The target is a DUF1857 family protein from Myxococcota.

Target sequence: MSVWFEGEGDIACSLQRVKDELRSPGAFYVGVIAEMPGLSRVELIDEGADFVILETNEGTMRRTNISVQVEPERVVVELDEVYEAGSKVTAKTHFLDEFTATEAGVRHRTALSGVEAKGFLGFLYRNLASKNIGNAFLAAYRKHLETA

Starting binder sequence: MSKKEELIEELLELFAEILEVLEILIAYKEDNGIDTDEAKYYFREILDLYRTIKNEGLAFSEEELEDMAEEYRAIVAVVRFSTKNSDWYKKYRR

The two are predicted to dock like this:
Amino acid sequence: MSVWFEGEGDIACSLQRVKDELRSPGAFYVGVIAEMPGLSRVELIDEGADFVILETNEGTMRRTNISVQVEPERVVVELDEVYEAGSKVTAKTHFLDEFTATEAGVRHRTALSGVEAKGFLGFLYRNLASKNIGNAFLAAYRKHLETA
Amino acid sequence: MSKKEELIEELLELFAEILEVLEILIAYKEDNGIDTDEAKYYFREILDLYRTIKNEGLAFSEEELEDMAEEYRAIVAVVRFSTKNSDWYKKYRR
Repeated sequence: MSVWFEGEGDIACSLQRVKDELRSPGAFYVGVIAEMPGLSRVELIDEGADFVILETNEGTMRRTNISVQVEPERVVVELDEVYEAGSKVTAKTHFLDEFTATEAGVRHRTALSGVEAKGFLGFLYRNLASKNIGNAFLAAYRKHLETA
Repeated sequence: MSKKEELIEELLELFAEILEVLEILIAYKEDNGIDTDEAKYYFREILDLYRTIKNEGLAFSEEELEDMAEEYRAIVAVVRFSTKNSDWYKKYRR
């Protein structure tokens, strides 16, 4: 599975805040995704033990196979996202997010891989968007986790 | 203005925005010696859609136009997201 984005940043929050947020994945991802540029009306539609389904102004975001590995100073989350923007546009991405405790807060590392967006959407991701998309996710996590 | 005419006008605006971005991307690729074949393919495809809707949009059903508008609203959202903070895009925008 080819990694097309890797990035990292610091978040001014405790690792316990991250652990607490991940106990309610639906609410957590609503908060994070609402910070993505151009997305509004982000609502939780359904959730279960390892999945979250969101509705946005653009369509349906299905986050599945959510795996959370919790250690004293480190949390690792992996998931698959299928984003169905309208009736004919689908993007599939694998996300890995690592949160590591630091003296000042949390170091967040993210890796995005396995983009299965064919046709024009796949072209746009490969040619316009990969760095901006990855950086937007980093910023969205930071904004959400630093907000009370 | 009818629902069809509103959808046609919206589609033409969505296509025009995509065409502008593709034109800038092609210029960027040319300046950097990067292959432009795929970008030109999609430019031609969107241009053909623009012409089809402009000239024959009323021949489509309202449902067909709405389905197309839904698709291209999502694509334009990706385009806008992708270019908002792009250093190369800002440099090559005219």

All structures and outcomes here are computed rather than measured, so read every effect on binding as a prediction.

Trial 1 makes Val79Leu + Lys84Met, in the binder's third helix and the loop after it. The starting design cannot be placed reliably on the target, so neither old residue has known partners. Predicted binding is essentially unchanged. The placement remains uncertain despite the added hydrophobicity, and the starting design stays.

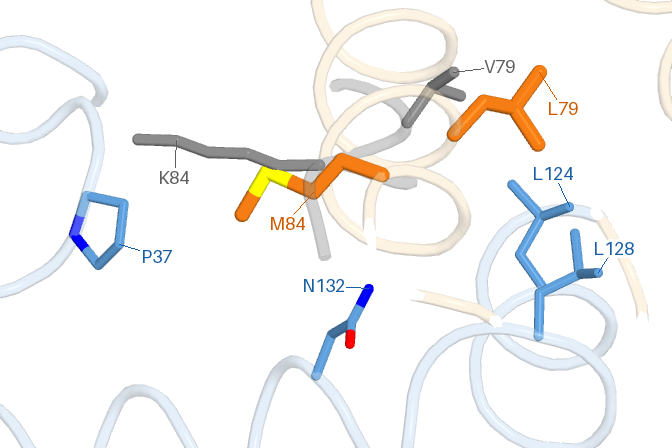
Val79Leu + Lys84Met near target Pro37, Leu124, Leu128 and Asn132, with old side chains in gray, new ones in orange and target residues in blue. In every panel, a dashed line is a polar contact in that particular model; the text counts only contacts that most of the models share.

Trial 2 tries Ala39Leu + Phe81Tyr, in the binder's second and third helices, again with no dependable contacts to start from. The variant scores below the starting design and is dropped. Its placement is also uncertain, so contacts cannot explain the loss.

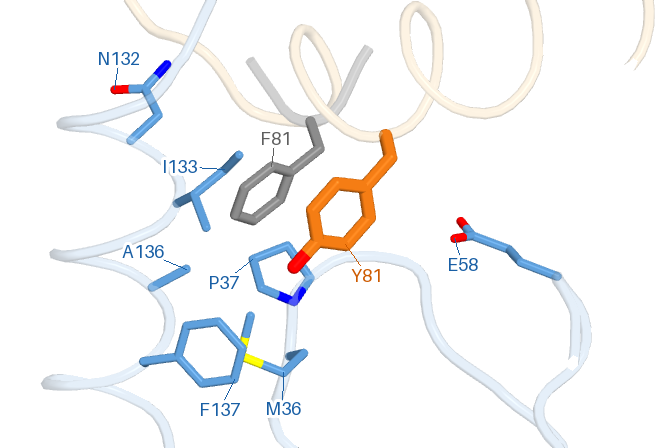
Phe81Tyr near target Pro37, Asn132, Ile133 and Ala136.

Trial 3 introduces Ala69Val + Ala77Trp, replacing two third-helix alanines whose partners are likewise unknown. Predicted binding is improved, and both changes carry forward. Val69 makes no consistent contact, but Trp77 lies against target Gly38, Leu39 and Glu58 and hydrogen-bonds to the backbone of Pro37. Tryptophan combines a broad surface with a ring NH donor, making it the likelier contributor, though this trial does not separate the two.

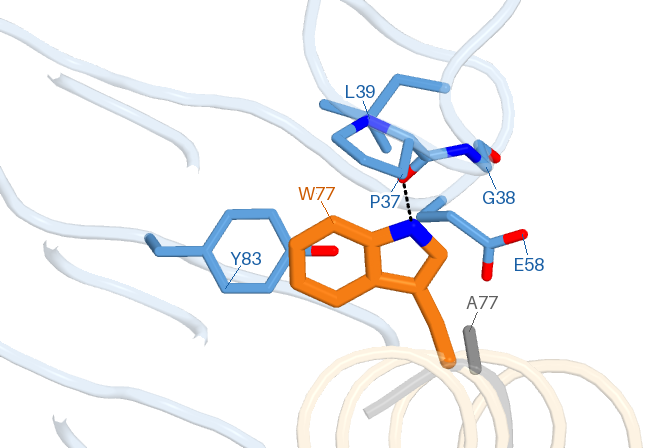
Ala77Trp beside target Pro37, Gly38, Leu39, Glu58 and Tyr83.

Trial 4 makes Glu71Asn + Val78Phe on the same helix. Binder Glu71 rests against target Lys88 and Val89, and binder Val78 against target Leu121 and Tyr125. The result is a large predicted gain, and this becomes the best design so far.

Asn71 meets target Gly86 and Val89 and hydrogen-bonds to the backbone of Ser87 and Lys88. Phe78 keeps the valine's partners and also reaches target Leu124 and Ile133. Elsewhere, binder Asp67 gains hydrogen bonds to target Ser87, and the backbone of binder Phe81 bonds to target Asn132. A better polar fit to the loop and fuller hydrophobic packing may both contribute.

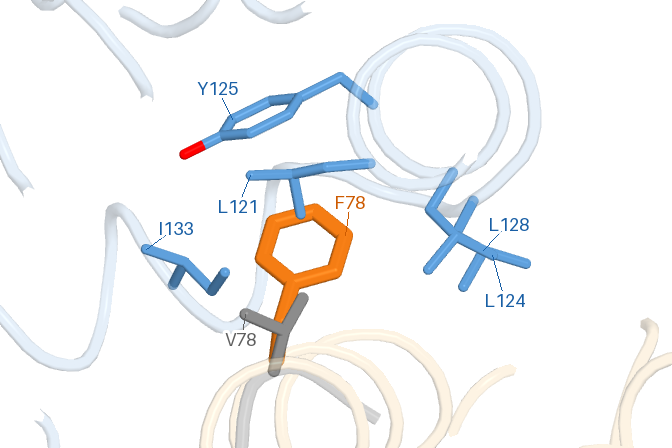
Val78Phe among target Leu121, Leu124, Tyr125, Leu128 and Ile133.

Trial 5 tests Arg73His, where the third-helix arginine only grazes target Glu58. The variant scores far above the best design so far and replaces it. His73 hydrogen-bonds to that glutamate. The shorter, less flexible histidine probably presents a donor at a suitable distance, whereas arginine's opposite charge did not by itself secure a close contact.

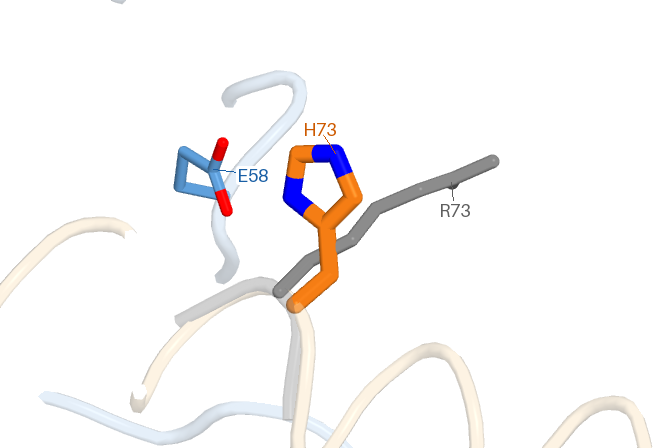
Arg73His next to target Glu58.

Trial 6 restores an earlier residue with Asn71Glu. The asparagine lies along target Gly86, Lys88 and Val89, bonding to the backbone of Ser87 and Lys88. Predicted binding is reduced, so Asn71 stays. Glutamate retains these contacts and adds a hydrogen bond to target Ser87, but binder Ile75 loses touch with target Leu121 and Leu124. The longer, charged side chain may satisfy the loop at the expense of packing one helical turn away.

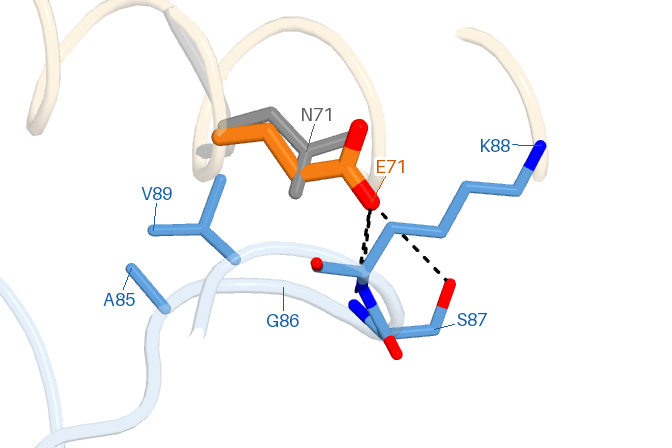
Asn71Glu beside the target's Ala85 to Val89 segment.

Trial 7 makes Asp37Ser, at a second-helix position with no persistent target partner. The design ranks about level with the best so far, and the change is not kept. Serine finds no partner either, which suggests that this charge matters little to the interface.

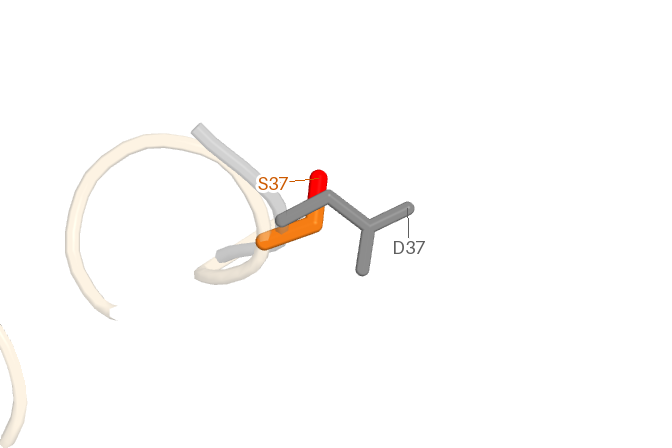
Asp37Ser, with no target residue near enough to be drawn.

Trial 8 tries Tyr42Ile in the binder's second helix, where the tyrosine covers target Gly119, Phe120 and Phe123. A large predicted loss follows, and Tyr42 is retained. Isoleucine still touches both phenylalanines but misses Gly119. Binder Tyr72 picks up target Phe120 while binder Leu22 loses it, and the backbone bond from binder Ser82 to target Ser130 disappears. Hydrophobicity alone seems insufficient here: the tyrosine's reach and flat ring probably help organize the surrounding packing.

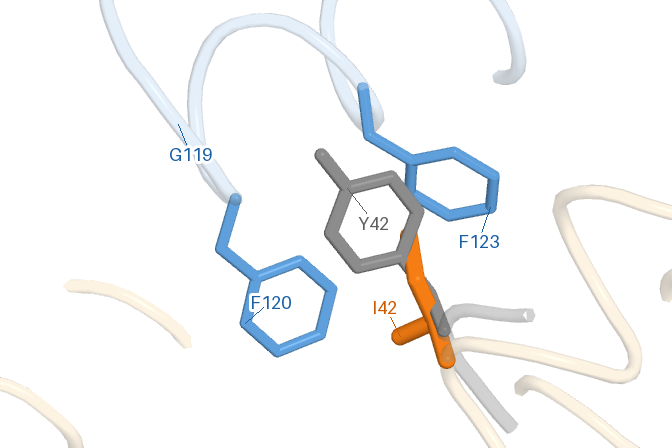
Tyr42Ile against target Gly119, Phe120 and Phe123.

Trial 9 combines Glu38Leu + Ile75Asp. On the second helix, Glu38 touches target Phe123 and forms a salt bridge with Arg126; on the third, Ile75 nestles among target Val89, Phe120, Leu121 and Leu124. The pair ranks far lower and is discarded. The binder can no longer be placed reliably. Leucine cannot form the salt bridge, and aspartate would bury a charge among nonpolar groups, so either change could be costly.

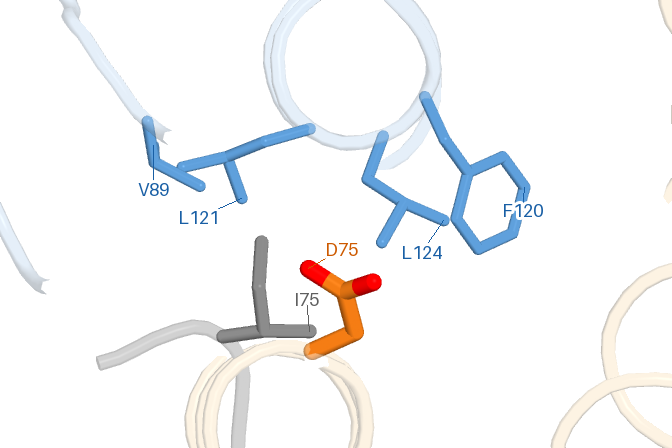
Ile75Asp amid target Val89, Phe120, Leu121 and Leu124.

Trial 10 makes Phe78Tyr + Phe81Val in the third helix. Phe78 contacts target Leu121, Leu124, Tyr125 and Ile133, while Phe81 contacts target Pro37, Ile133 and Ala136 and bonds through its backbone to Asn132. Predicted binding is about the same, and neither change is adopted. Tyr78 keeps the same partners. Val81 holds Pro37 and Ile133, and the backbone bond to Asn132 now comes from binder Ser82. Position 78 appears to accept either ring and position 81 a smaller hydrophobe, although opposing effects could be cancelling.

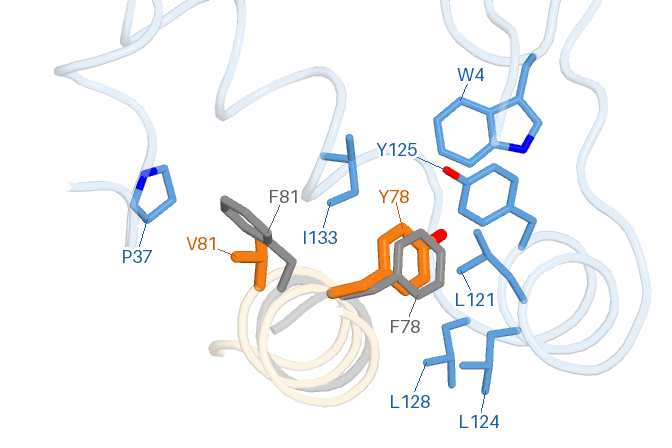
Phe78Tyr + Phe81Val near target Pro37, Leu121, Leu124, Tyr125 and Ile133.

Trial 11 tests Trp77Asp. The tryptophan now rests on target Leu39, Glu58 and Tyr83 and bonds to the backbone of Pro37. This variant scores below the best design so far and is set aside. Asp77 has no lasting contact, the binder shifts, and binder Asp67 loses its hydrogen bonds to target Ser87. Aspartate lacks both the ring and the donor, and target Glu58 may repel it. The result supports an anchoring role for Trp77.

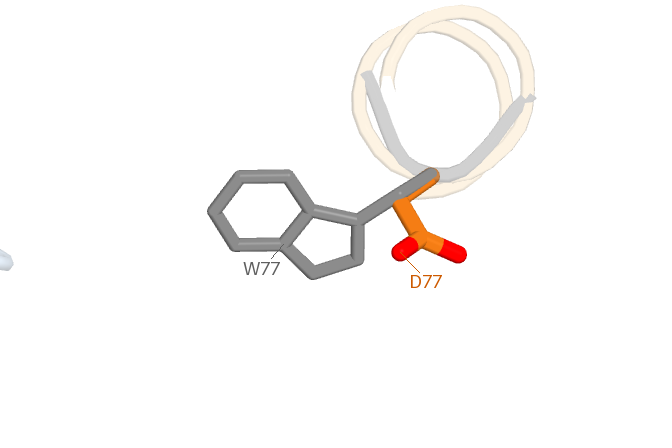
Trp77Asp, with the old binder overlaid on the new pose and no target residue near enough to be drawn.

Trial 12 makes Ile46Phe, at a second-helix position touching target Phe120. There is no clear predicted gain or loss, so Ile46 remains. Phenylalanine meets the same partner, and the backbone bond of binder Ser82 moves from target Ser130 to Asn132. The larger ring seems to fit without finding useful new surface.

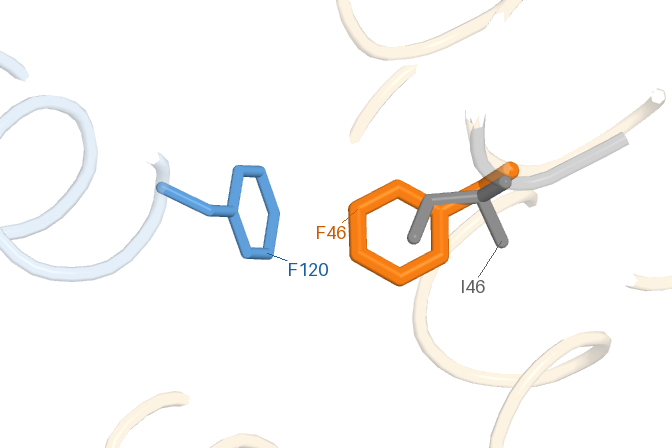
Ile46Phe beside target Phe120.

Trial 13 introduces Ala74Asp, where the third-helix alanine brushes target Glu58, Tyr83 and Ala85. The design ranks lower, and alanine is kept. Asp74 makes no regular contact and the binder moves, gaining a salt bridge from its Asp87 to target Lys131 but losing the bonds from its Asp67 to target Ser87. A larger, negative group close to target Glu58 probably pushes the helix out of place, so even a lightly contacting position can be restrictive.

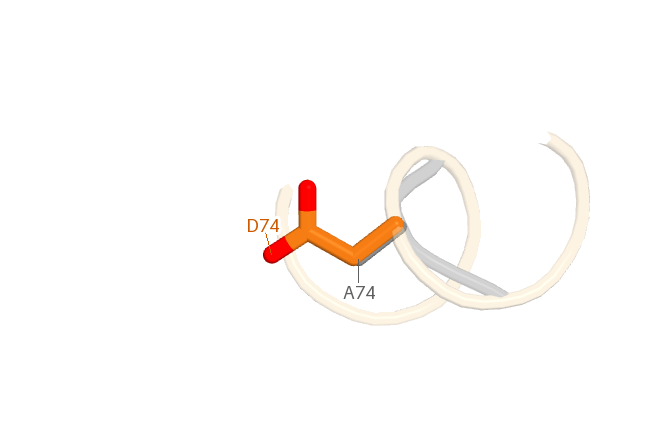
Ala74Asp, with the old binder overlaid on the new pose and no target residue within drawing range.

Trial 14 pairs Leu22Asn + Thr83Asn. Leu22, in the first helix, presses against target Phe120 and Phe123; Thr83, in the third, lightly touches target Leu128 and Asn132. Predicted binding is greatly reduced, and the pair is dropped. Asn22 only skims the phenylalanines. Asn83 sits against Leu128, but binder Lys84 loses its backbone bond to target Asn132. Putting a polar amide beside the aromatic rings is a plausible cause, though the change at 83 may share responsibility.

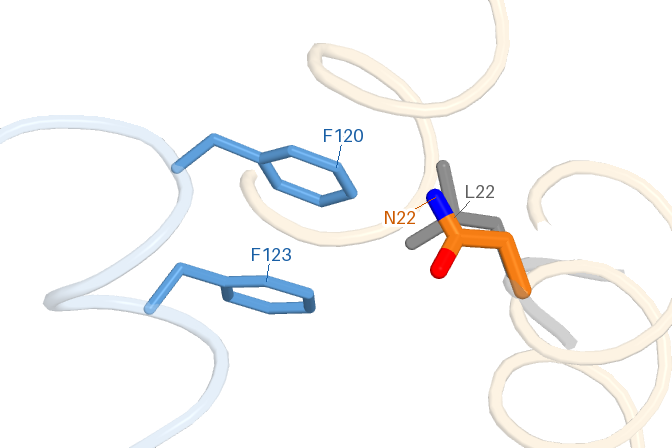
Leu22Asn near target Phe120 and Phe123.

Trial 15 makes Glu38Val + Asn71Asp. Glu38 contacts target Phe123 and pairs with Arg126, while Asn71 lies along target Gly86 to Val89 and bonds to the backbone there. The outcome is a large predicted loss, and both old residues stay. Val38 keeps Phe123 but has no salt bridge. Asp71 retains only Val89 and the Ser87 backbone bond, and binder Asp67 lets go of target Ser87. Aspartate lacks asparagine's side-chain donor and may repel nearby Asp67, but its effect cannot be separated from the missing salt bridge.

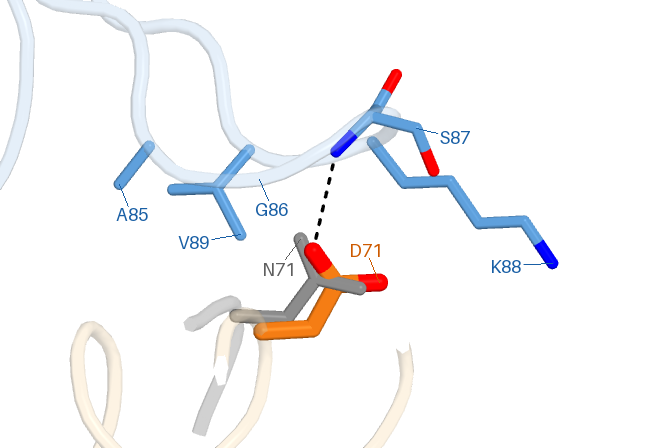
Asn71Asp beside target Gly86, Ser87, Lys88 and Val89.

Trial 16 combines Lys29Arg + Glu38Tyr + Ile46Phe + Phe81His. First-helix Lys29 hydrogen-bonds to target Asn127, Glu38 meets target Phe123 and Arg126, and Ile46 touches target Phe120. Phe81 engages target Pro37, Asn132, Ile133 and Ala136. Together the changes score far below the best design so far, and none carries forward.

Arg29 preserves its hydrogen bond, and Phe46, neutral when tried alone, keeps Phe120. Tyr38 keeps Phe123 but forfeits the salt bridge, and His81 retains only Pro37. Binder Ala39, Tyr42 and Ile75 also lose contacts. The missing charge pair and the more polar ring at 81 are the likeliest causes, though neither is isolated.

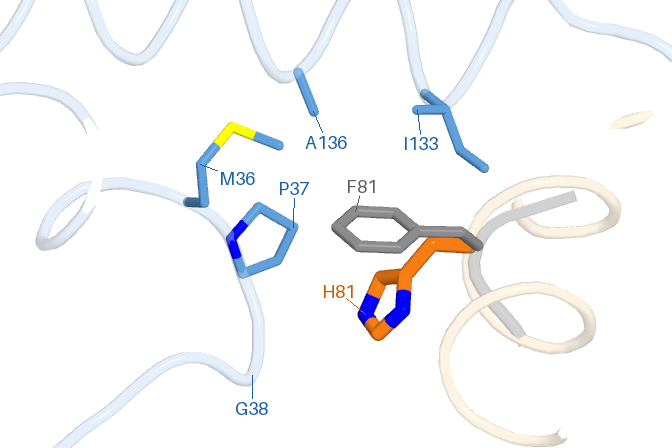
Phe81His near target Pro37, Ile133 and Ala136.

Trial 17 makes Leu12Ile + Val79Ile + Phe81Ile + Ser82Met. First-helix Leu12 has no regular partner. In the third helix, Val79 touches target Leu124, Phe81 engages target Pro37, Asn132, Ile133 and Ala136, and Ser82 rests on target Leu128 with a backbone bond to Ser130. The variant ranks higher and is adopted.

Ile12 still has no regular partner, Ile79 keeps Leu124, and Ile81 retains Pro37, Asn132 and Ile133. Met82 extends across target Leu124, Tyr125, Leu128, Ala129 and Ile133 and bonds through its backbone to Asn132, while binder Phe78 trades target Leu124 for Tyr83. The flexible methionine plausibly fills hydrophobic space that serine left open, but the gain belongs to the changes as a group.

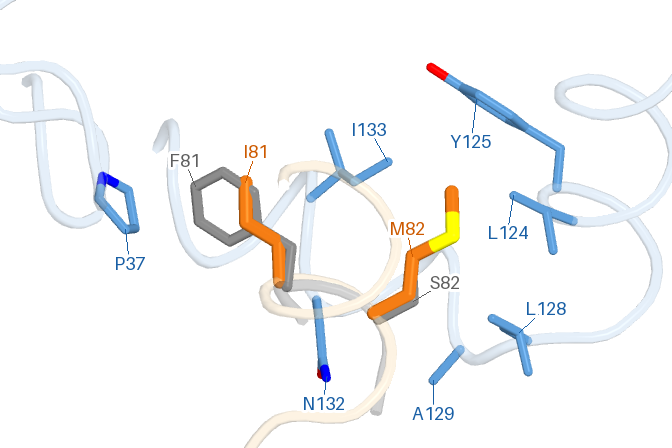
Ser82Met + Phe81Ile among target Pro37, Leu124, Tyr125, Leu128, Ala129, Asn132 and Ile133.

This design is the best overall, ranking far higher than the start, with a confidently predicted interface. It carries Leu12Ile + Ala69Val + Glu71Asn + Arg73His + Ile75's neighbor Ala77Trp + Val78Phe + Val79Ile + Phe81Ile + Ser82Met.

Final binder sequence: MSKKEELIEELIELFAEILEVLEILIAYKEDNGIDTDEAKYYFREILDLYRTIKNEGLAFSEEELEDMVENYHAIVWFIRIMTKNSDWYKKYRR

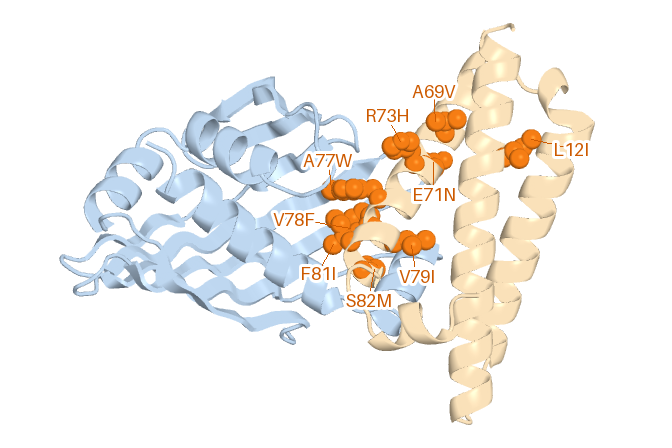
The final complex, with the target in pale blue, the binder in pale orange and side chains that differ from the start as orange spheres.

The predictions favor a binder that covers the target's hydrophobic stretch from Phe120 to Ile133. Binder Leu22 and Tyr42, supported by Ile18, Leu25 and Ile46, enclose target Phe120 and Phe123, with tyrosine strongly preferred to isoleucine at 42. The third helix covers the rest with Ile75, an aromatic ring at 78, hydrophobes at 79 and 81, and a long nonpolar side chain at 82.

Around this patch, the predictions favor well-placed hydrogen bonds: binder Trp77 to the backbone of target Pro37, binder His73 to target Glu58, and binder Asn71 and Asp67 to the target loop around Ser87. Binder Glu38 appears worth keeping opposite target Arg126, since every variant lacking it ranks far lower, though always alongside other changes. Avoid glutamate at binder position 71 and aspartate at 74 or 77, each a predicted loss on its own. The combined changes also caution against aspartate at 71 or 75 and polar side chains at 22 or 81.